# Designing a minibinder for a CBS domain-containing protein from Anaerocolumna

The target is a CBS domain-containing protein from Anaerocolumna, with this sequence: MIKAFDIMNTKVLSIGPNASVEEAVKIFSQNKISGLPVVDDNNKLIGILTERDIVVFSSDLHVIPLISSSNWISPYTDVSKISSSKRGYDLISKTQVEKVMTKKLYDVTGDASWYEIVKIMKSGKINHIPVVDNERKLIGIITRTDMLNYMAEHGISE

The starting minibinder is: SIDYPLTPEQRATYDEVVRLYERIRRGEDPEAARAELRRLLREAARGADPDDADDHFYALAELWGEFNR

The predicted pose of the binder on its target:
């Protein structure tokens, strides 16, 4: 049976809760990823920060999510509106990850089945599932793209 | 099942994936069917939508899980 251990990316990047959104966005841009597990000093999972979380937080402040130090702009941004929100961008850049991140966790252990992973992605409407061990320490991450690539590489078992 | 609101292109891909899985299970030229299946799924991976309404992904993933039980 295919399990989270078989699918997951074990070279998982993470960030601390006291890091800035600016720091997180640099990691997004440099590594071409759109979500970061947030871990405490003991590598225990406490949240996840996605590009969508930044957009939602910015929307609550009526600002355009643009982080100039990394040349990052949200994929949801209507560029025709950029001219009006420069102060909001500075505020968002310096905001701590823990204030923006999703705290309702949709994580799995390495033993989670394919069905369980799909169910969680569907019910949570999420693209990124952190994988934790029995002590809730981060050991991997699974995205929808990871699963599609797995299907393509492995086909149907005999 | 195909309960998701798929575009015509996504529906055509889903239906072809079903036919390929059935050919493999029947032993009807399974190497050719597996090669075509890999091509279709890789194409779907490149077109994946990061929005939370990724019905094409859910449909394909549930189907793959059903055929690999």

Every structure and effect described here comes from comparing computed models, and none has been measured.

## G65V

The starting design is our first template, the design on which a variant is built and against which it is judged. Its Gly65, in helix 3, only grazes the target's Trp114. Our calculations indicate that G65V disfavors complex formation. Valine gets no better hold on Trp114, while the binder's Ala61 loses its packing against that ring and Asn68 loses a hydrogen bond to the target's Ser157. A β-branched side chain may sit awkwardly here and shift the helix.

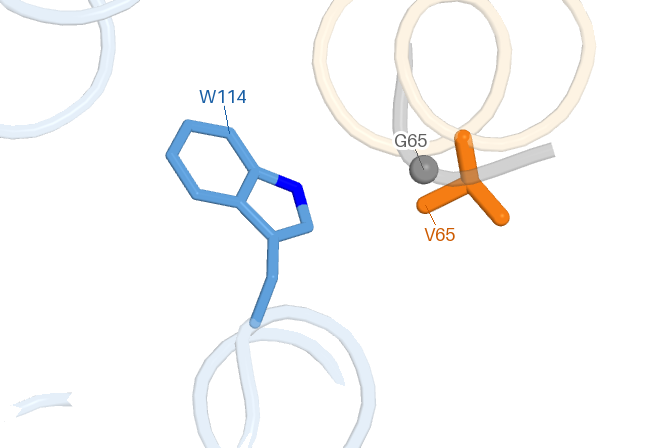
G65V beside the target's Trp114, with the old side chain in gray, the new one in orange and target residues in blue. These views use one predicted model apiece and draw its polar contacts as dashes; the discussion ignores those that don't recur across predictions.

## R38K

Arg38, in the binder's helix 2, lies against the target's Ala152. Upon the R38K swap, the complex is predicted to form more readily. Lysine keeps that contact and adds a salt bridge to the target's Glu153, so the same charge on a shorter side chain seems better placed. This variant becomes the template.

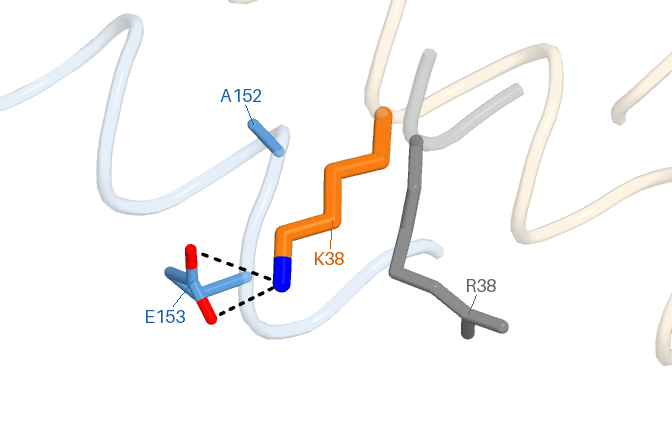
R38K with the target's Ala152 and Glu153.

## R25L, R34K and Y58F

In the binder, Arg25 of helix 1 rests on the target's Ile156, and Arg34 of helix 2 brushes Gly155 and Ile156. Tyr58 of helix 3 lies against the target's Met121 and Lys122, hydrogen-bonding to the Met121 backbone. With R25L, R34K and Y58F together, the variant is predicted to be a much weaker binder than the template.

Neither Leu25 nor Lys34 holds a steady contact. Phe58 keeps the packing and reaches the target's Arg144, but has no hydroxyl for the hydrogen bond. The binder's Ala61 also slips off Trp114. Any of the swaps could be responsible.

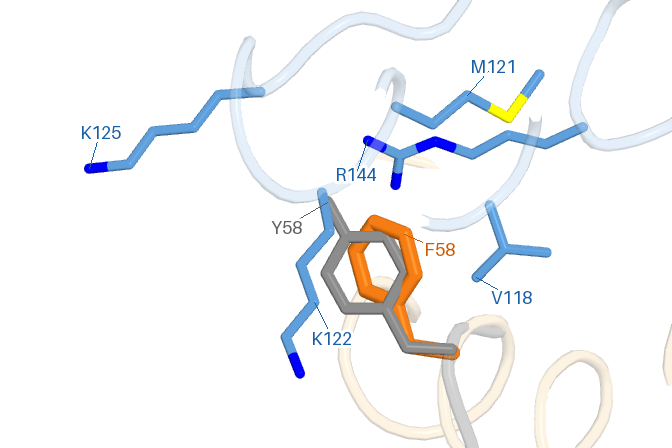
Y58F among the target's Val118, Met121, Lys122, Lys125 and Arg144.

## R34T

Here the binder's Arg34, with its light touch on the target's Gly155 and Ile156, is changed alone. The calculations indicate that R34T strongly disfavors the complex. Threonine makes no lasting contact, the binder's Lys38 and Arg42 lose their salt bridges to Glu153, and its Phe67 leaves Ile156. The arginine's own contacts hardly explain so large an effect; it may help position helix 2 against the target's C-terminal end.

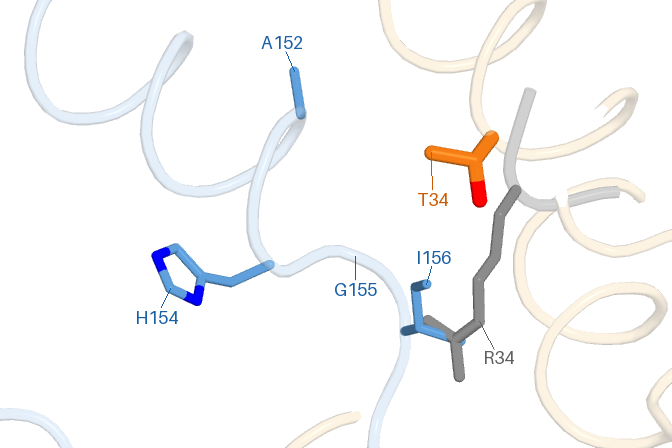
R34T near the target's Ala152, His154, Gly155 and Ile156.

## L41Q

Leu41, in the binder's helix 2, sits against the target's Met151 and Ala152. With L41Q, the complex is expected to form far less readily. The variant cannot be placed on the target reliably, so there are no new contacts to read. The likely trouble is a polar amide on a nonpolar patch, where it gives up water with little in return.

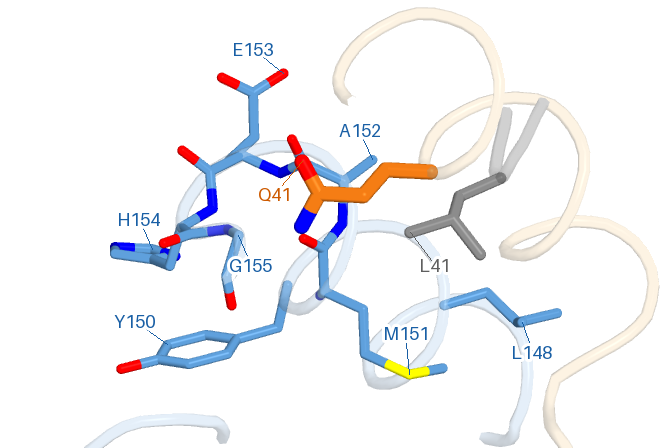
L41Q, laid onto the template's pose, with target residues including Leu148, Met151 and Ala152.

## L60W

The binder's Leu60, in helix 3, makes only glancing contact with the target's Leu148 and Met151. The L60W variant is predicted to bind much more weakly than the template. Its position on the target is uncertain. A light contact need not mean spare room, and the indole may crowd either the interface or the binder's own helices.

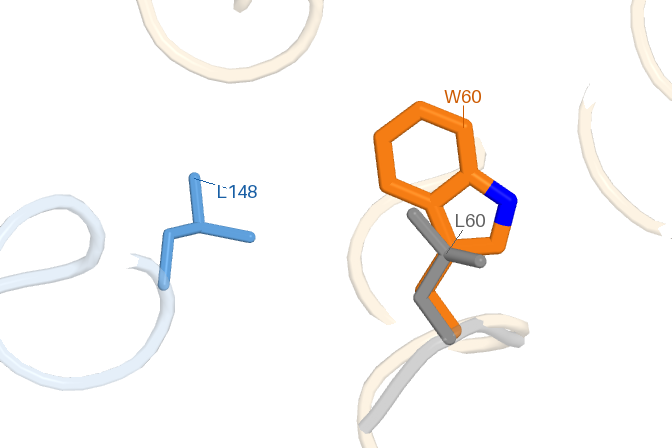
L60W beside the target's Leu148.

## R25N

The binder's Arg25 lies against the target's Ile156. Our calculations have R25N disfavoring complex formation. Asparagine scarcely reaches Ile156, and the binder's Trp64 loses its hydrogen bond to the backbone of the target's Gly155. Arginine's long side chain probably helps hold this terminal loop in place.

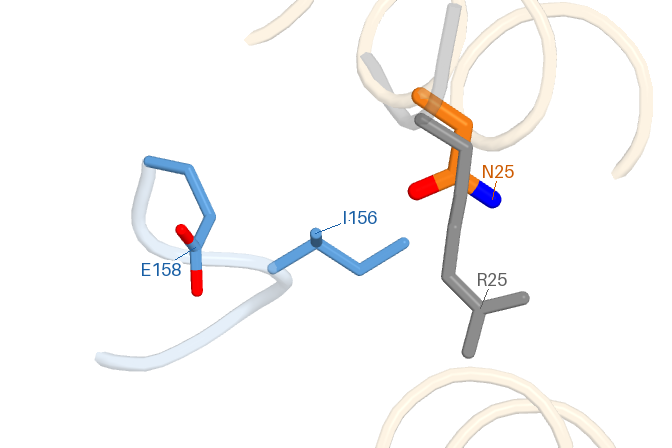
R25N with the target's Ile156 and Glu158.

## R25K, K38E and R42H

In the template, Arg25 contacts the target's Ile156, Lys38 contacts Ala152, and both Lys38 and its helix 2 neighbor Arg42 pair with the target's Glu153. Upon swapping in R25K, K38E and R42H, the complex forms less readily in the prediction.

Lys25 and Glu38 keep the packing of their predecessors, and His42 settles against the target's Asn149 and Ala152, hydrogen-bonding to Asn149. The salt bridges to Glu153 are gone, however, and an acid now sits near it. That is a plausible cause, though the swaps are not separated.

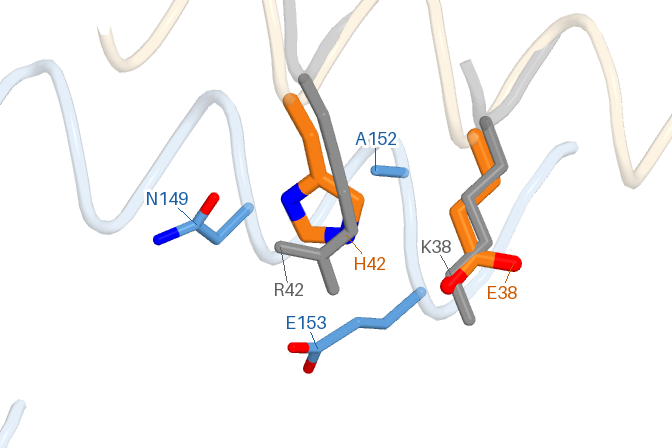
R42H and K38E facing the target's Asn149, Ala152 and Glu153.

## A61R

Ala61, in the binder's helix 3, nestles against the target's Trp114 and Val118, and its backbone hydrogen-bonds to Trp114. A61R is predicted to make a far weaker binder, and no dependable binding mode emerges. The helix approaches the target closely here, so a long, charged side chain probably has nowhere to go.

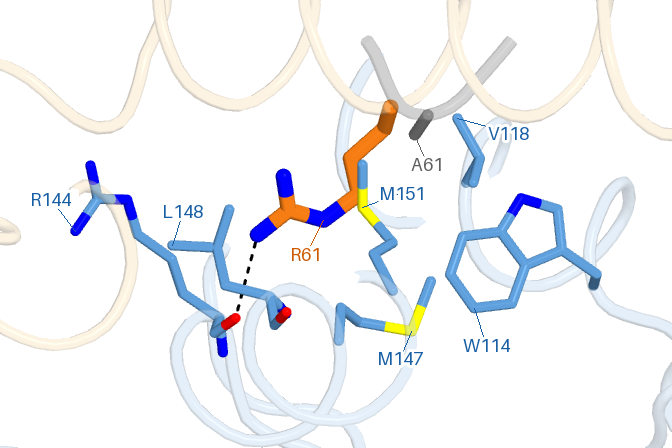
A61R with target residues including Trp114, Val118, Met147 and Met151.

## D54F, L60F and W64K

These swaps all fall in the binder's helix 3. Asp54 forms a salt bridge with the target's Arg144, and Leu60 skims Leu148 and Met151. Trp64 is surrounded by the target's Ile2, Trp114, Tyr150, Met151 and Gly155, and hydrogen-bonds to the Gly155 backbone. The calculations indicate that D54F, L60F and W64K together strongly disfavor the complex.

The variant finds no well-defined place on the target. Putting a charge into the tryptophan's hydrophobic pocket is the obvious suspect, but either phenylalanine could contribute, particularly given the result with L60W.

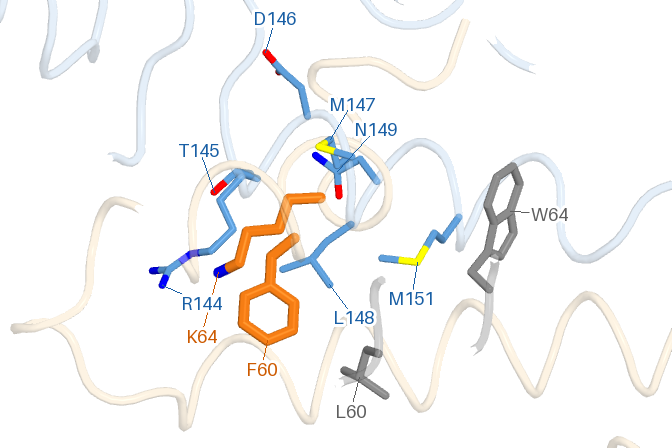
W64K and L60F, laid onto the template's pose, with target residues including Met147, Leu148 and Met151.

## Y4F, R34W and A45M

Tyr4, in the binder's N-terminal loop, lies along the target's Lys122 and hydrogen-bonds to it. In helix 2, Arg34 grazes the target's Gly155 and Ile156, and Ala45 sits against Leu148. With Y4F, R34W and A45M, the complex is predicted to form much less readily. The docking is too uncertain to interpret. The missing hydroxyl, the missing arginine and the bulk added at a close contact could each play a part.

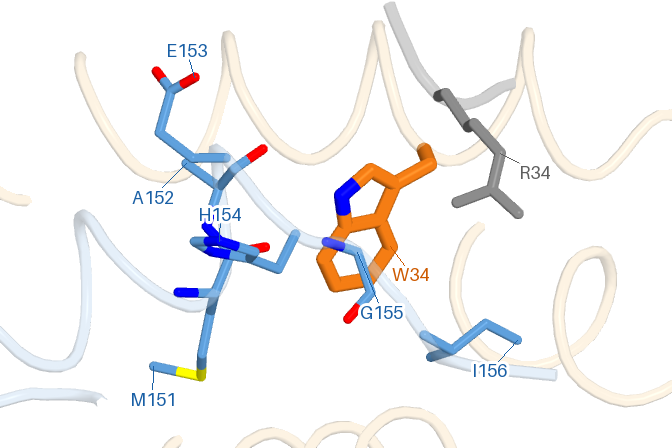
R34W, laid onto the template's pose, beside the target's stretch from Met151 to Ile156.

## D54M

The binder's Asp54, salt-bridged to the target's Arg144, is now changed alone. The D54M variant is predicted to be a stronger binder than the template. Methionine lies against the target's Lys125 and Arg144, presumably along the hydrocarbon parts of their side chains. The binder's Ala44 also meets Leu148, and the backbones of its Ala45 and Ala48 hydrogen-bond to the target's Thr145 and Arg144, respectively.

An exposed salt bridge competes with water and is often worth little, and trading this one seems to let the end of helix 2 settle closer. D54M joins R38K in the template.

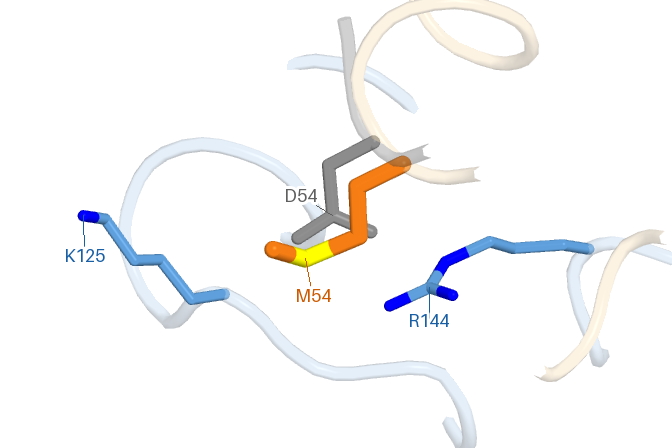
D54M against the target's Lys125 and Arg144.

## Y21M, R39E and D51P

The binder's Tyr21, in helix 1, rests on the target's Ile156. Arg39 in helix 2 has no persistent target contact, and Asp51, at the start of helix 3, pairs with the target's Arg52. Our calculations indicate that Y21M, R39E and D51P together disfavor complex formation. Met21 still meets Ile156, while neither Glu39 nor Pro51 engages the target. The lost salt bridge may matter, as may proline's constraint on the backbone or the charge reversal.

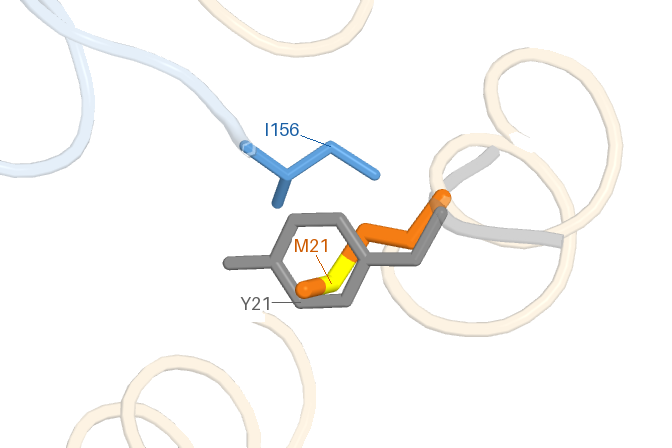
Y21M, from the combined variant, beside the target's Ile156.

## Y21M

This variant changes only the binder's Tyr21, which contacts the target's Ile156. Upon the Y21M swap, the complex is predicted to form about as readily as before. Methionine covers Ile156 too, so a nonpolar side chain of sufficient reach appears to be enough. That points to R39E, D51P or both for the previous loss. The template keeps its tyrosine.

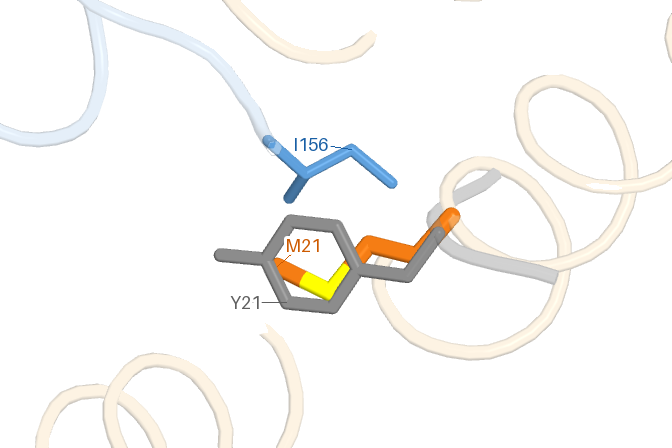
Y21M alone, beside the target's Ile156.

## R34E

In the current template, Arg34 hydrogen-bonds to the backbone of the target's Ile156. R34E is predicted to give a weaker binder. Glutamate only brushes Ile156, and the binder's Lys38 loses its salt bridge to Glu153, as it did with R34T. Neither replacement has arginine's reach or positive charge, which may be what suits the target's acidic C-terminal end.

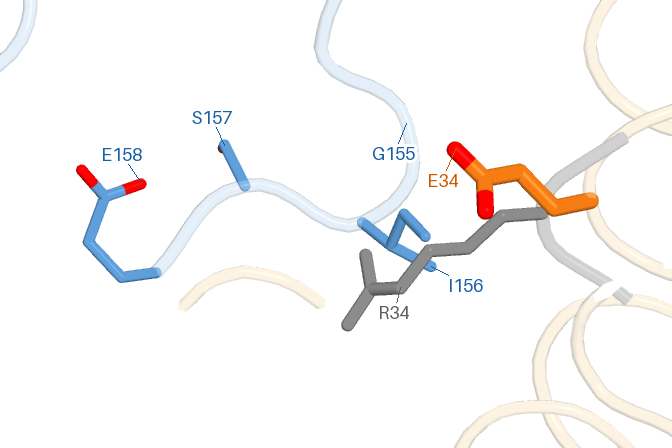
R34E near the target's Gly155, Ile156, Ser157 and Glu158.

## Y4W

The binder's Tyr4 hydrogen-bonds to the target's Lys122. The calculations show Y4W strongly disfavoring the complex. Tryptophan leans on the lysine without making that bond, and the binder's Ala61 loses its packing against Trp114. The tyrosine hydroxyl may therefore matter, consistent with the earlier variant containing Y4F, although the larger ring could also displace helix 3.

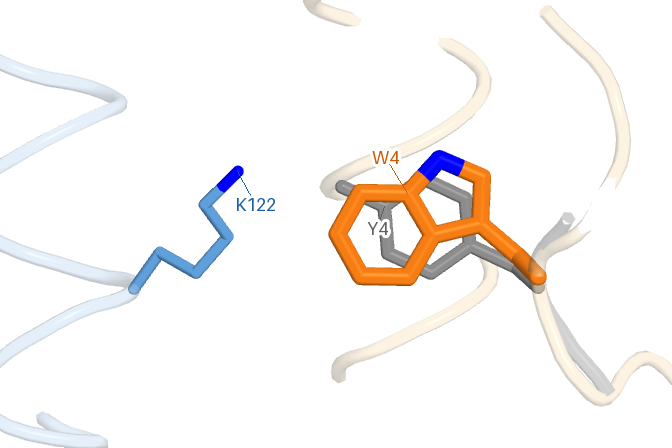
Y4W beside the target's Lys122.

## F57W

Phe57, in the binder's helix 3, fits among the target's Met121, Arg144, Met147 and Leu148. With F57W, the complex is expected to form far less readily.

Locally, tryptophan keeps those neighbors, reaches Val118 and hydrogen-bonds to the Arg144 backbone. The binder's Tyr4 and Arg34 also gain packing against Lys122 and Glu158, respectively. But its Lys38 loses the salt bridge to Glu153, Ala44 leaves Leu148, and Asp49 loses a hydrogen bond to the target's Asn127. The larger ring may wedge helix 2 and the following loop away from the target.

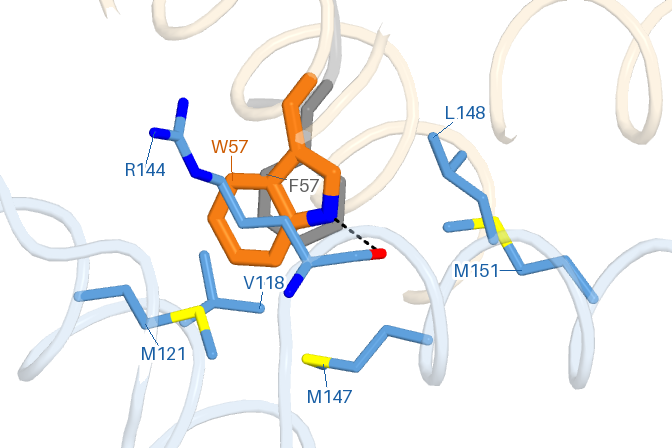
F57W among the target's Val118, Met121, Arg144, Met147, Leu148 and Met151.

## P50R, G65E and F67M

Pro50, in the binder's loop before helix 3, just reaches the target's Arg144. In that helix, the Gly65 backbone now hydrogen-bonds to the target's Tyr115, and Phe67 lies against Ile156. The variant with P50R, G65E and F67M is predicted to bind more strongly than the template.

The Arg50 backbone hydrogen-bonds to Arg144, and the binder's Asp49 gains packing against Asn127 and a hydrogen bond to the Thr145 backbone. Glu65 lies against Trp114 and Tyr115. On the other side of the ledger, Met67 hardly touches Ile156 and the binder's Ala61 loses contact with Val118. Removing proline may let the loop fit better, and glutamate may reach the aromatic rings where the short, branched valine could not. No swap can be credited individually, and all three enter the template.

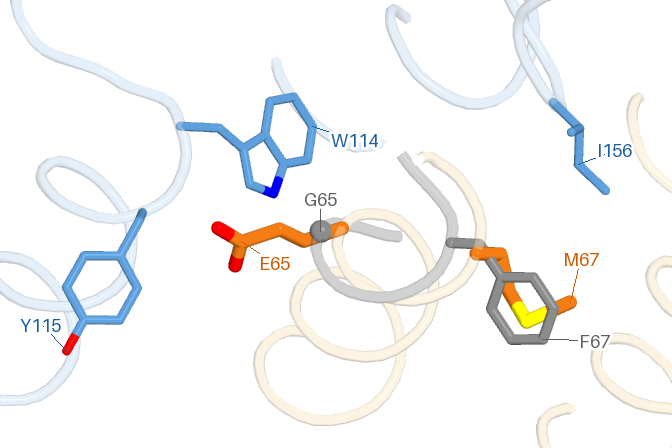
G65E and F67M with the target's Trp114, Tyr115 and Ile156.

## A44G

Ala44, in the binder's helix 2, is in marginal contact with the target's Leu148. Our calculations indicate that A44G disfavors complex formation. Glycine's contact is similarly faint, so the interface offers no clear explanation; its flexibility may simply destabilize the helix.

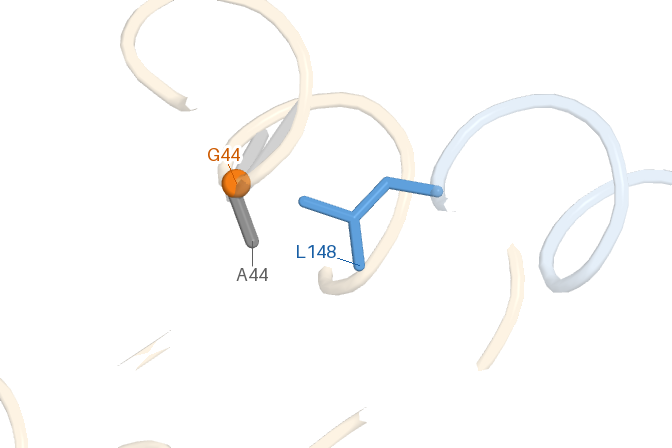
A44G beside the target's Leu148.

## The resulting design

The best design carries R38K, P50R, D54M, G65E and F67M. It has a confidently modelled interface and is predicted to bind far better than the starting design.

Its sequence is: SIDYPLTPEQRATYDEVVRLYERIRRGEDPEAARAELKRLLREAARGADRDDAMDHFYALAELWEEMNR

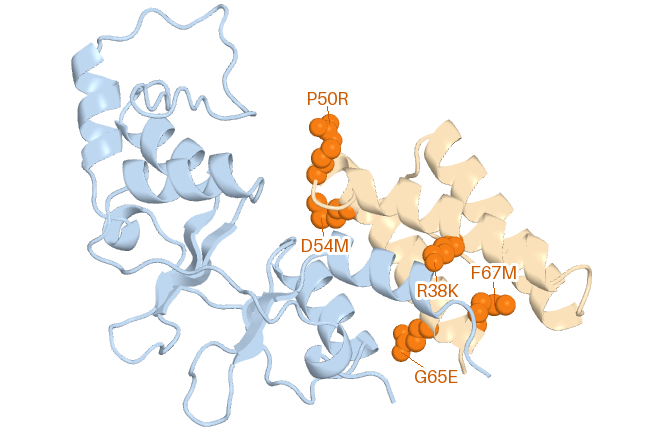
The whole final complex, with the target in pale blue, the binder in pale orange and side chains that differ from the start as orange spheres.

## What this target wants from a binder

The predictions favor a closely fitted hydrophobic center. The binder's Phe57 sits among the target's Met121, Met147 and Leu148, Leu41 covers Met151 and Ala152, and the small Ala61 lets helix 3 approach Trp114. Trp64 fills the pocket lined by Ile2, Trp114, Tyr150 and Met151, although it is never changed alone.

Around that center, the models favor long side chains and well-placed polar groups. Binder positions 38 and 42 suit basic residues facing Glu153, with lysine preferred at 38. Arginine suits 25 and 34 near the target's C-terminal loop, while 21 takes tyrosine or methionine against Ile156. Tyr4 and Glu62 engage the target's Lys122, Tyr58 hydrogen-bonds to the Met121 backbone, and Asp51 pairs with Arg52. At 54, methionine against Lys125 and Arg144 is preferred to aspartate and its salt bridge. The favored design also has the loop at binder positions 48 to 50 hydrogen-bonded to the target's Asn127, Arg144 and Thr145, and Glu65 laid against Trp114 and Tyr115.

The predictions argue against tryptophan at binder positions 4, 57 and 60, glutamine at 41, arginine at 61, valine at 65, glycine at 44, and short or acidic replacements for the arginines near Ile156. Above all, they favor swaps that leave the rest of the interface seated, since extra contacts at one residue can come with losses elsewhere.